# Tuning a minibinder against a DUF86 domain-containing protein

The target is a DUF86 domain-containing protein, or possibly one domain of it. The binding site is a mostly helical surface with adjoining loops, mixing charged and aromatic side chains. A 77-residue minibinder meets it with two helices.

Target sequence: MIDFGENTGIRAIVGFTDATKDLIESKSNPYNYPKMVELSPPEHLEKRLKEAREFKEKGDIQQSCEKLYLVVESIIKILAEKENVEAYQKAISGRGWNTYLLGEAVAELEEKYSKEPDKIGNLIGHIWDKALILHRYGFHDNYISKKAFLRSYEFITENLPIIAQKAGIKLKFNP

Starting binder: MSPLEQLKKLMKMFSQTVSGSVRSLKRAYKSLKKSKEKKDSKSIIEQMLETVNYMEKDMKDYMEDFREVLEKIKKEL

Modelled complex:
């Protein structure tokens, strides 16, 4: 709404990640307001988690990495909005989310949650670091050893319910 | 992908993973220096120990991967 400037249309679209794709789809169909077309956050997350598991079982490490990354990305965005972190404010007033802003949001969330007894500050950071590896090397580069993938997959999926619950989401995921 | 290119990507992944863990430890260290209550300090130290445990598990995986790739390269000489 405010701060994109004259060049925002083309450069913003080209420069964005998967969040840019979702935004473009939203703009192309203005009647698809959230209530009728979008899955609720729990349903959306459960769908992506089921896809990540199905790809893992098929041996498609590349696609499993991306689906799992998208789940982590979504939870970080929800938490960043809930806590109104500076990175979220920059994302909505600027060109949207990117991996730099997501990393900044994670750092802010880690600090905000650092005194909570549920380990969430530490878990958010480690989950993000592993998800970013899966995204960059598992998905984009299509190279990660099966063992490194499985360890990251297991770490993320085992701890994901904790950070999802902080976002108000109870996952019924079976890894 | 060639074994040499695999080695290059492995070095990048390893470096990024280590940097993430060190960043987590540095952040916890800053919090520990600001902490005034013993129970808060104890919790921060437990968090740091947990990070060290994660690093150990990751190191095992990377060491195995490095060995495998280097053996492939040696075999091609």
């Amino acid at each position: 709404m405010i701060d994109f400037g004259e060049n925002t249309g083309i450069r913003a679209i080209v420069g964005f990640t998967d969040a840019t794709k979702d935004l473009i789809e939203s703009k192309s169909n203005p009647y698809n307001y959230p209530k009728m077309v979008e899955l609720s956050p729990p349903e959306h997350l459960e769908k992506r988690l089921k896809e990540a598991r199905e790809f893992k079982e098929k041996g498609d490490i590349q696609q499993s990495c991306e689906k799992l990354y998208l789940v982590v990305e979504s939870i970080i965005k929800i938490l960043a909005e809930k806590e109104n972190v500076e990175a979220y404010q920059k994302a909505i007033s600027g060109r949207g989310w990117n991996t730099y802003l997501l990393g900044e949001a994670v750092a802010e969330l880690e600090e905000k949650y650092s005194k909570e007894p549920d380990k969430i500050g530490n878990l958010i950071g480690h989950i993000w670091d592993k998800a970013l590896i899966l995204h960059r090397y598992g998905f984009h580069d299509n190279y990660i050893s099966k063992k490194a993938f499985l360890r990251s997959y297991e770490f993320i999926t085992e701890n994901l319910p904790i950070i999802a619950q902080k976002a108000g989401i109870k996952l019924k995921f079976n890894p | 992908m060639s074994p040499l290119e695999q080695l290059k990507k492995l070095m990048k992944m390893f470096s990024q993973t280590v940097s993430g863990s060190v960043r987590s430890l540095k952040r916890a260290y800053k919090s520990l220096k600001k902490s005034k209550e013993k129970k808060d300090s104890k919790s921060i130290i437990e968090q740091m120990l947990e990070t060290v445990n994660y690093m150990e598990k990751d190191m095992k995986d990377y060491m195995e991967d490095f060995r495998e790739v280097l053996e492939k390269i040696k075999k091609e000489l």

All structures and binding outcomes here are computer predictions rather than measurements. Each trial changes the working design, meaning the best binder so far, and is compared with it.

## Trial 1: Q16W and D61S

Q16W with D61S — predicted call: no real difference. On binder helix 1, Q16 hydrogen bonds to target R136 and Y137. Tryptophan gives up those bonds, lying against target F16, L132 and I133 and bonding to the D129 backbone. On helix 2, S61 keeps only a hydrogen bond to target R151, but the pose shifts and binder D58 picks up a salt bridge to that arginine. Gains and losses may cancel, and neither change is kept.

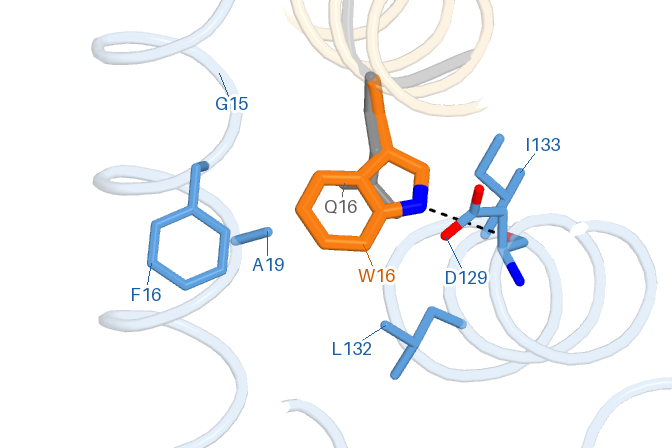
Q16W near target F16, L132 and I133, with the old binder laid onto the new pose: old side chain gray, new one orange, target residues blue. In every panel, a dashed line is a polar contact in that particular model; the discussion ignores those that don't recur across predictions.

## Trial 2: E50G

For E50G, the model expects binding to rise sharply. E50, on helix 2, forms a salt bridge with target K119, whereas glycine only grazes N122. The binder repositions: its S24 switches hydrogen bond partners from target N122 to E110, its R27 pairs with target E104, and its D40 reaches target K115. Removing the side chain may allow a better seating, worth more than the salt bridge. E50G enters the working design.

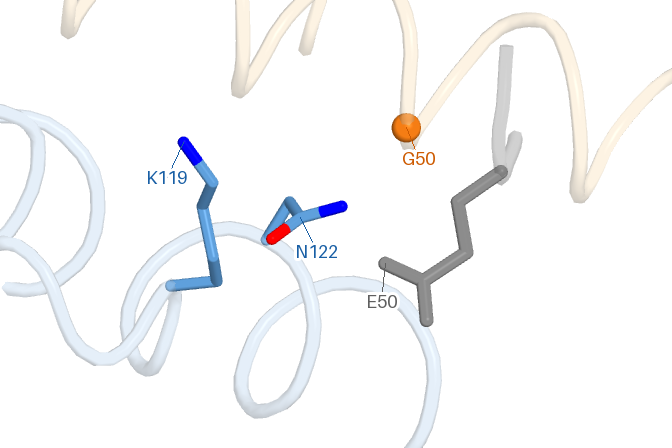
Binder change E50G with target K119 and N122.

## Trial 3: K9I

Introduced into the binder, K9I leaves predicted affinity about the same. K9, on helix 1, pairs with target D141 and rests on Y143. Isoleucine loses the charge pair but touches both Y137 and Y143, so hydrophobic contact plausibly makes up the difference. K9 stays.

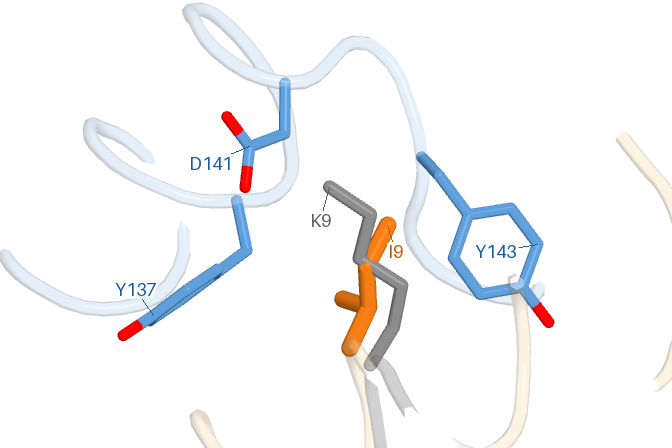
Binder change K9I with target Y137, D141 and Y143.

## Trial 4: Q16D and S43N

With the working design as the baseline, Q16D plus S43N raises predicted affinity. D16 turns the hydrogen bond with target R136 into a salt bridge and still bonds to Y137. On helix 2, S43 bonds to the target's S114 backbone, while N43 bonds to the K115 backbone and lies along K115, E116 and P117. Nearby, binder I44 gains a backbone-to-backbone hydrogen bond with target S114, and binder E46 pairs with target K119. Either change could account for the gain, and both are carried forward.

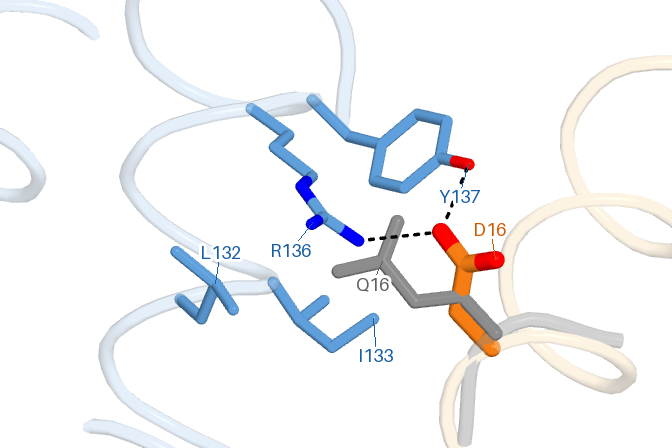
Binder change Q16D with target I133, R136 and Y137.

## Trial 5: D65N

In the D65N variant, predicted binding is much weaker than in the working design. D65, on helix 2, now forms a salt bridge with target R151. Asparagine is similar in size but neutral, and merely brushes target S145 and A148, which suggests the charge matters. The distant bond between binder I44 and target S114 also disappears. D65 stays.

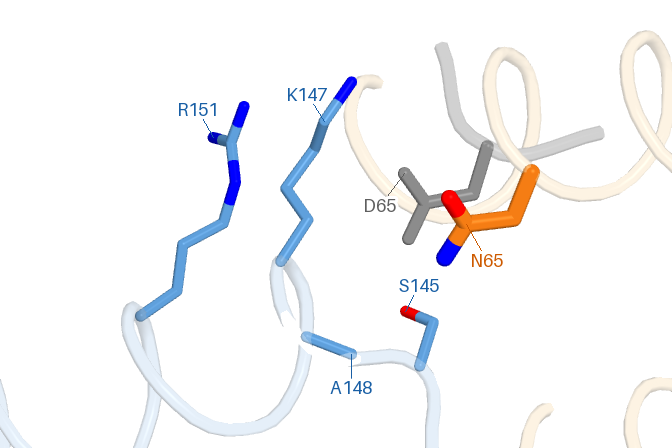
Binder change D65N with target S145, A148 and R151.

## Trial 6: I44N and Q47H

I44N with Q47H — predicted call: worse. On helix 2, N44 still hydrogen bonds to target S114, but lacks isoleucine's packing and backbone-to-backbone bond. H47 trades glutamine's contact with target K119 for E110, G121 and N122, while binder D40 loses target K115. The grip around S114 may be disturbed, though the two effects cannot be separated. Both changes are dropped.

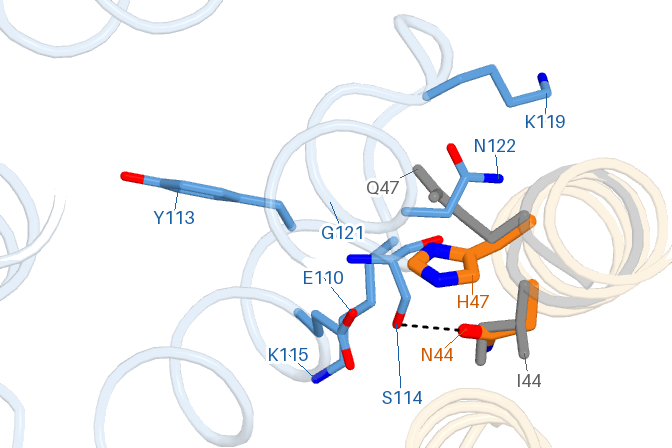
Binder changes Q47H and I44N with target E110, S114, K115 and N122.

## Trial 7: N43Y

For N43Y, the model expects binding to hold. Tyrosine covers the same target residues as asparagine, K115, E116 and P117, without the hydrogen bond to the K115 backbone. That bond seems dispensable when a larger side chain covers the patch. N43 is retained.

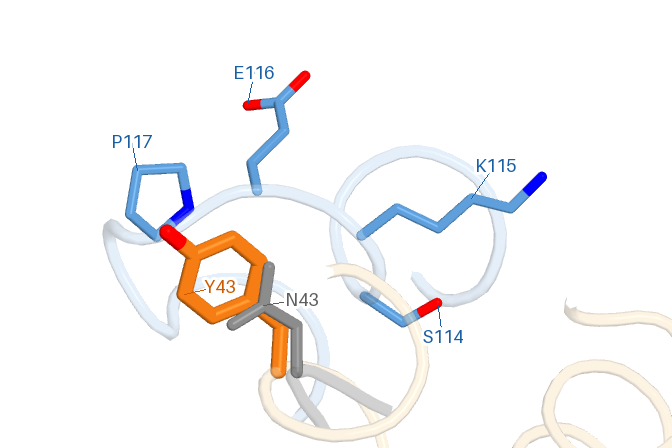
Binder change N43Y with target K115, E116 and P117.

## Trial 8: S31L

Introduced into the binder, S31L gives a predicted affinity that is conserved. S31, on helix 1, sits at the edge of contact with target E111 and S114. Leucine leans on E111, but a charged neighbor probably offers little reward for a hydrophobic side chain. The change is not kept.

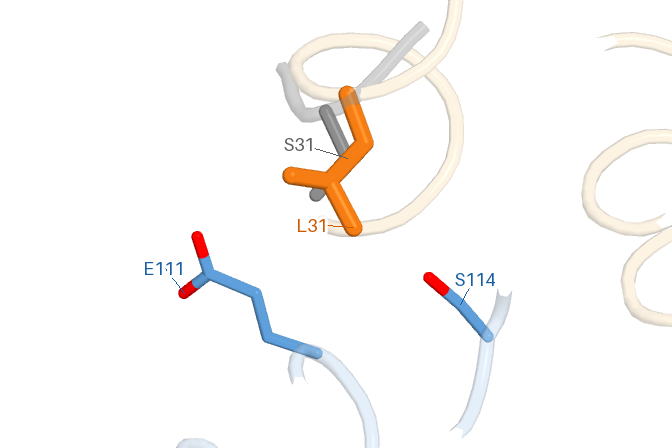
Binder change S31L with target E111 and S114.

## Trial 9: D65P

Measured against the working design in the model, D65P greatly lowers affinity for the target. The salt bridge to target R151 goes, proline finds no lasting contact, and binder I44 again loses its backbone bond to target S114. Proline can distort a helix, but asparagine also fares badly here, so the missing charge is the likelier shared cause. D65 stays.

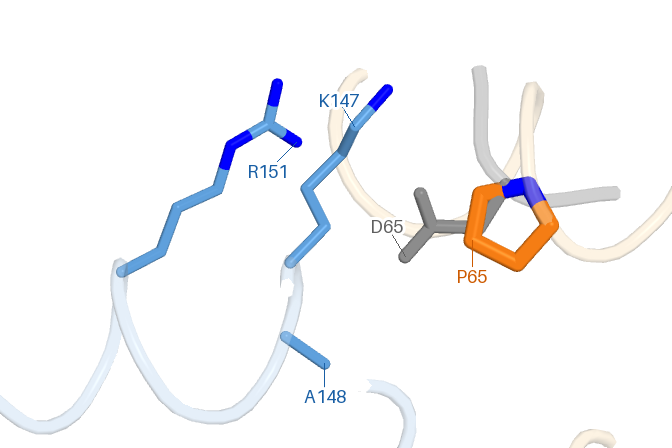
Binder change D65P with target K147, A148 and R151.

## Trial 10: S31N, Y54L, D61N and E68F

In the variant with S31N, Y54L, D61N and E68F, predicted binding is far weaker than in the working design. N31 gains a hydrogen bond to target E111. On helix 2, L54 keeps target H126 and F155 and adds K130, but loses the tyrosine's contacts with N122 and L123. N61 reduces the salt bridge with target R151 to a hydrogen bond, and F68 abandons the one with K147. Losing two charge pairs and an aromatic ring could explain the drop, but no single change can be blamed. None is kept.

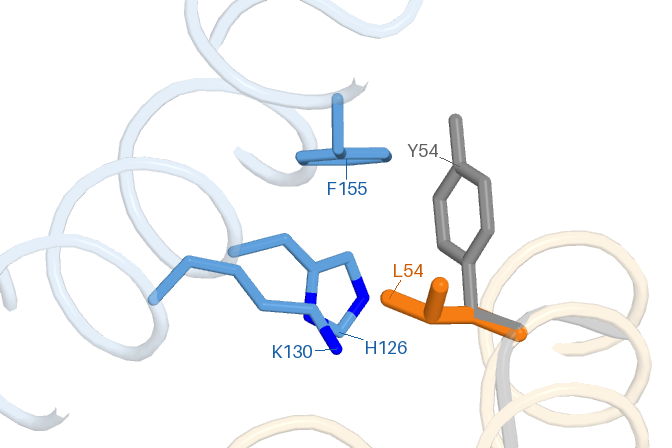
Binder change Y54L with target H126, K130 and F155, the old binder laid onto the new pose.

## Trial 11: G20A, S21K, Q47N and Y54F

G20A, S21K, Q47N and Y54F together — predicted call: better. On helix 1, A20 only skims target D129, as glycine does. S21 hardly reaches the target, whereas K21 forms a salt bridge with D129 and a hydrogen bond with H126. The shorter N47 gives up target K119 but bonds to the backbone of S114 as well as N122. F54 preserves the tyrosine's contacts with target N122, L123, H126 and F155. The new polar bonds are plausible contributors, though none is tested alone. All four changes join the working design.

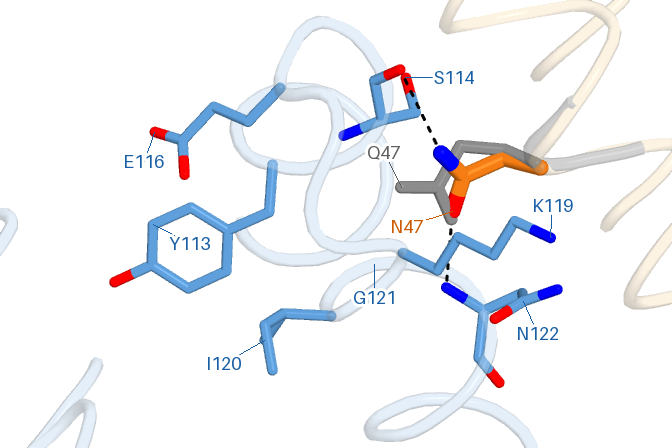
Binder change Q47N with target S114, K119 and N122.

## Trial 12: K8E

For K8E, the model expects binding to stay level. Neither lysine nor glutamate at this helix 1 position makes a persistent contact with the target, which probably explains why reversing the charge does so little. K8 remains.

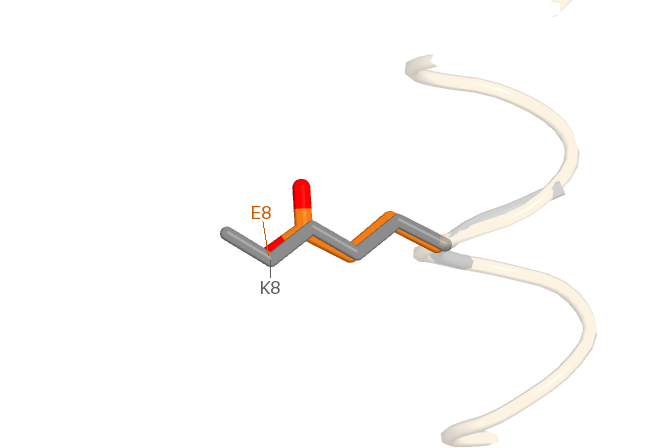
Binder change K8E, with no target residue close enough to draw.

## Trial 13: E64Y

Introduced into the binder, E64Y leaves the computed affinity essentially intact. E64, on helix 2, forms salt bridges with target K147 and R151. Tyrosine instead lies against K147 and hydrogen bonds to it. This may be an even trade because binder D61, D65 and E68 still supply negative charge. E64 is retained.

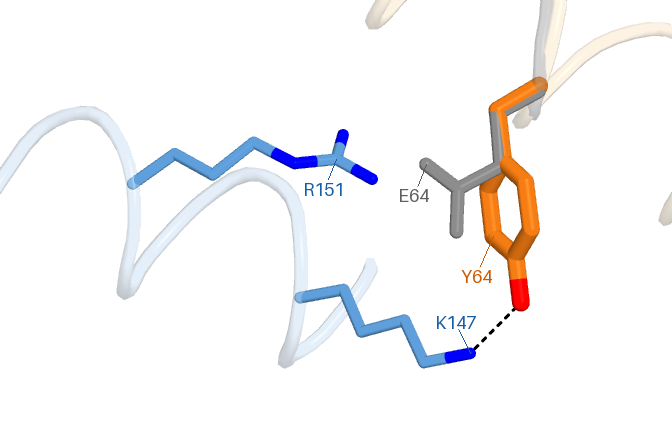
Binder change E64Y with target K147 and R151.

## Trial 14: D40L and D61V

Relative to the working design, D40L plus D61V lowers predicted affinity. On helix 2, L40 touches target K115 just as aspartate does. V61 contacts target A148 and R151 but cannot form a salt bridge, and binder D65 loses its bridge to R151 too. That double loss may be the problem: in trial 1, where D61S is tolerated, binder D58 steps in to pair with the arginine. A contribution from D40L remains possible, and neither change is kept.

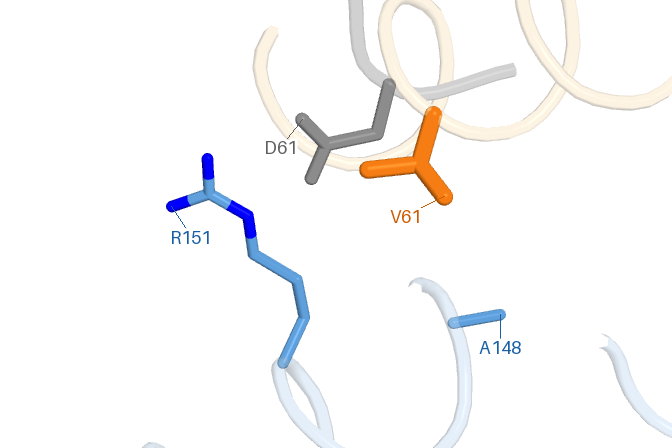
Binder change D61V with target A148 and R151.

## Trial 15: Q6W

In the Q6W variant, predicted binding is about as strong as in the working design. Q6, on helix 1, touches target Y143, while tryptophan spreads across Y143, I144, S145 and A148. The contacts do not explain why the wider footprint brings no gain. Q6 stays.

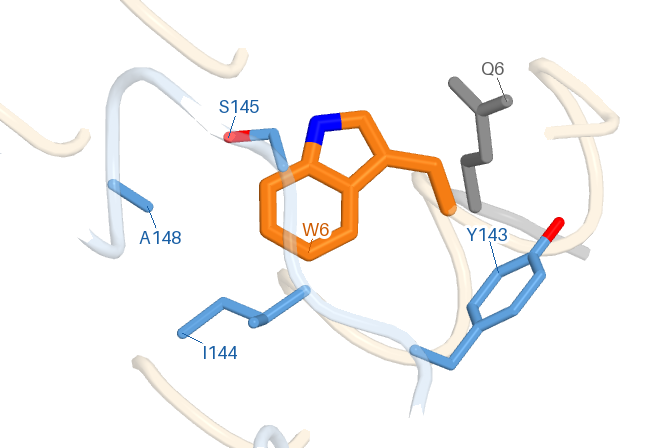
Binder change Q6W with target Y143, I144, S145 and A148.

## Trial 16: M13F, D58T, D61N and E68Y

M13F, D58T, D61N and E68Y together — predicted call: much worse. The model cannot place this binder reliably, so its new contacts are unknown. In the working design, M13 on helix 1 nestles against target Y137 and I144, while D58, D61 and E68 on helix 2 pair with target K130, R151 and K147, respectively. Removing three acids facing a basic surface is a plausible cause, and the phenylalanine may add to it. All four are discarded.

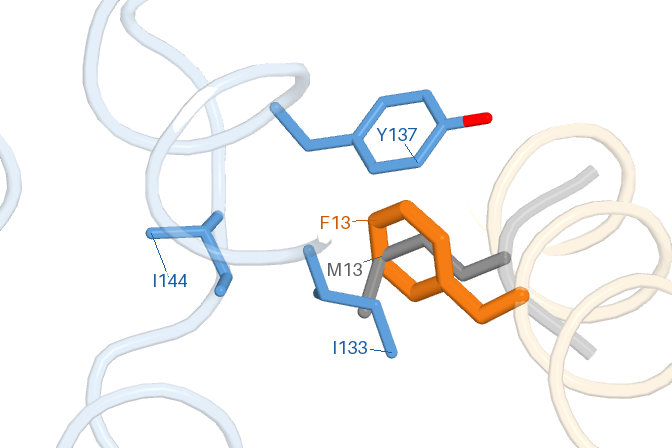
Binder change M13F with target I133, Y137 and I144.

## Trial 17: S24L

For S24L, the model expects binding to fall. S24, on helix 1, hydrogen bonds to target E110, whereas leucine presses against A107 and E110. Binder R27 and N47 gain polar contacts, but evidently not enough to compensate. A small hydrogen bond donor probably suits this glutamate better than a bulky nonpolar group. S24 stays.

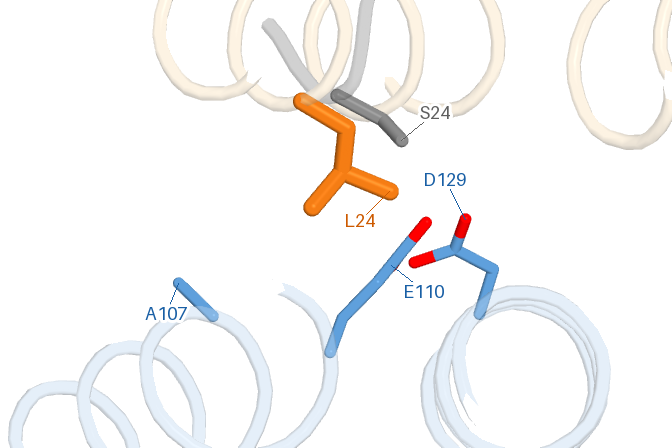
Binder change S24L with target A107 and E110.

## Trial 18: M13Y

Introduced into the binder, M13Y gives a predicted affinity that is reduced. Tyrosine keeps methionine's contact with target Y137 and adds a hydrogen bond to the Y143 backbone, but loses I144. A flexible methionine may fit here better than a rigid ring, which is also consistent with the M13F combination. M13 stays.

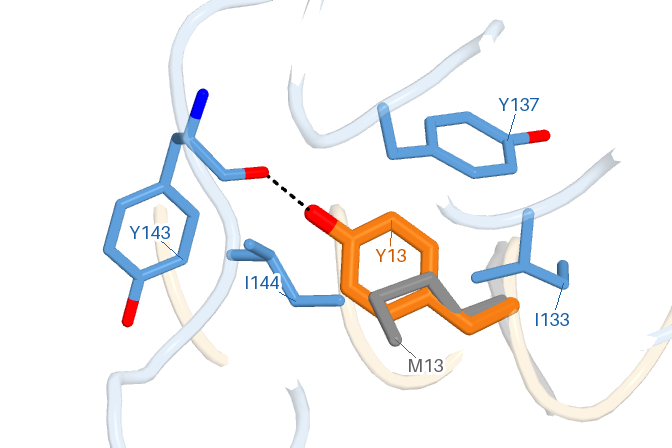
Binder change M13Y with target Y137, Y143 and I144.

## What this target wants from a binder

The best design overall comes from trial 11 and carries Q16D, G20A, S21K, S43N, Q47N, E50G and Y54F. It is predicted to bind far better than the starting design, and its modelled interface is confident.

Final binder: MSPLEQLKKLMKMFSDTVSAKVRSLKRAYKSLKKSKEKKDSKNIIENMLGTVNFMEKDMKDYMEDFREVLEKIKKEL

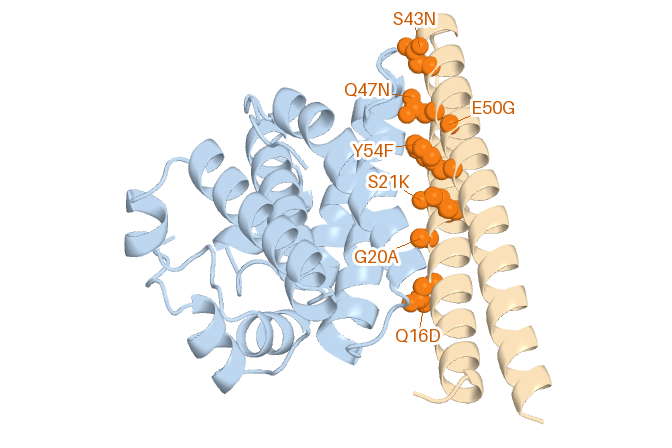
The final complex, with the target pale blue, the binder pale orange and side chains that differ from the start as orange spheres.

The predictions favor acidic residues along binder helix 2, facing target K130, K147 and R151. D65 has the clearest support, since both replacements are very costly. D58, D61 and E68 are changed only in combinations, while position 64 tolerates tyrosine. Earlier in that helix, glycine at 50 gives the only large gain, apparently by letting the binder reseat. The favored design also has an aromatic ring at 54 against target H126 and F155, with N43, I44 and N47 holding the target's stretch from S114 to N122.

On helix 1, the predictions favor flexible, hydrophobic M13 beside target Y137 and I144, and small, polar S24 beside target E110. Binder D16 and K21 complement the charges of target R136 and D129, although each arrives as part of a group.

The model argues against stripping the acids from helix 2, putting an aromatic ring at 13, or placing leucine at 24. Larger side chains at binder positions 6, 31 and 43 bring no predicted benefit, so extra contact alone is a poor reason to keep a change.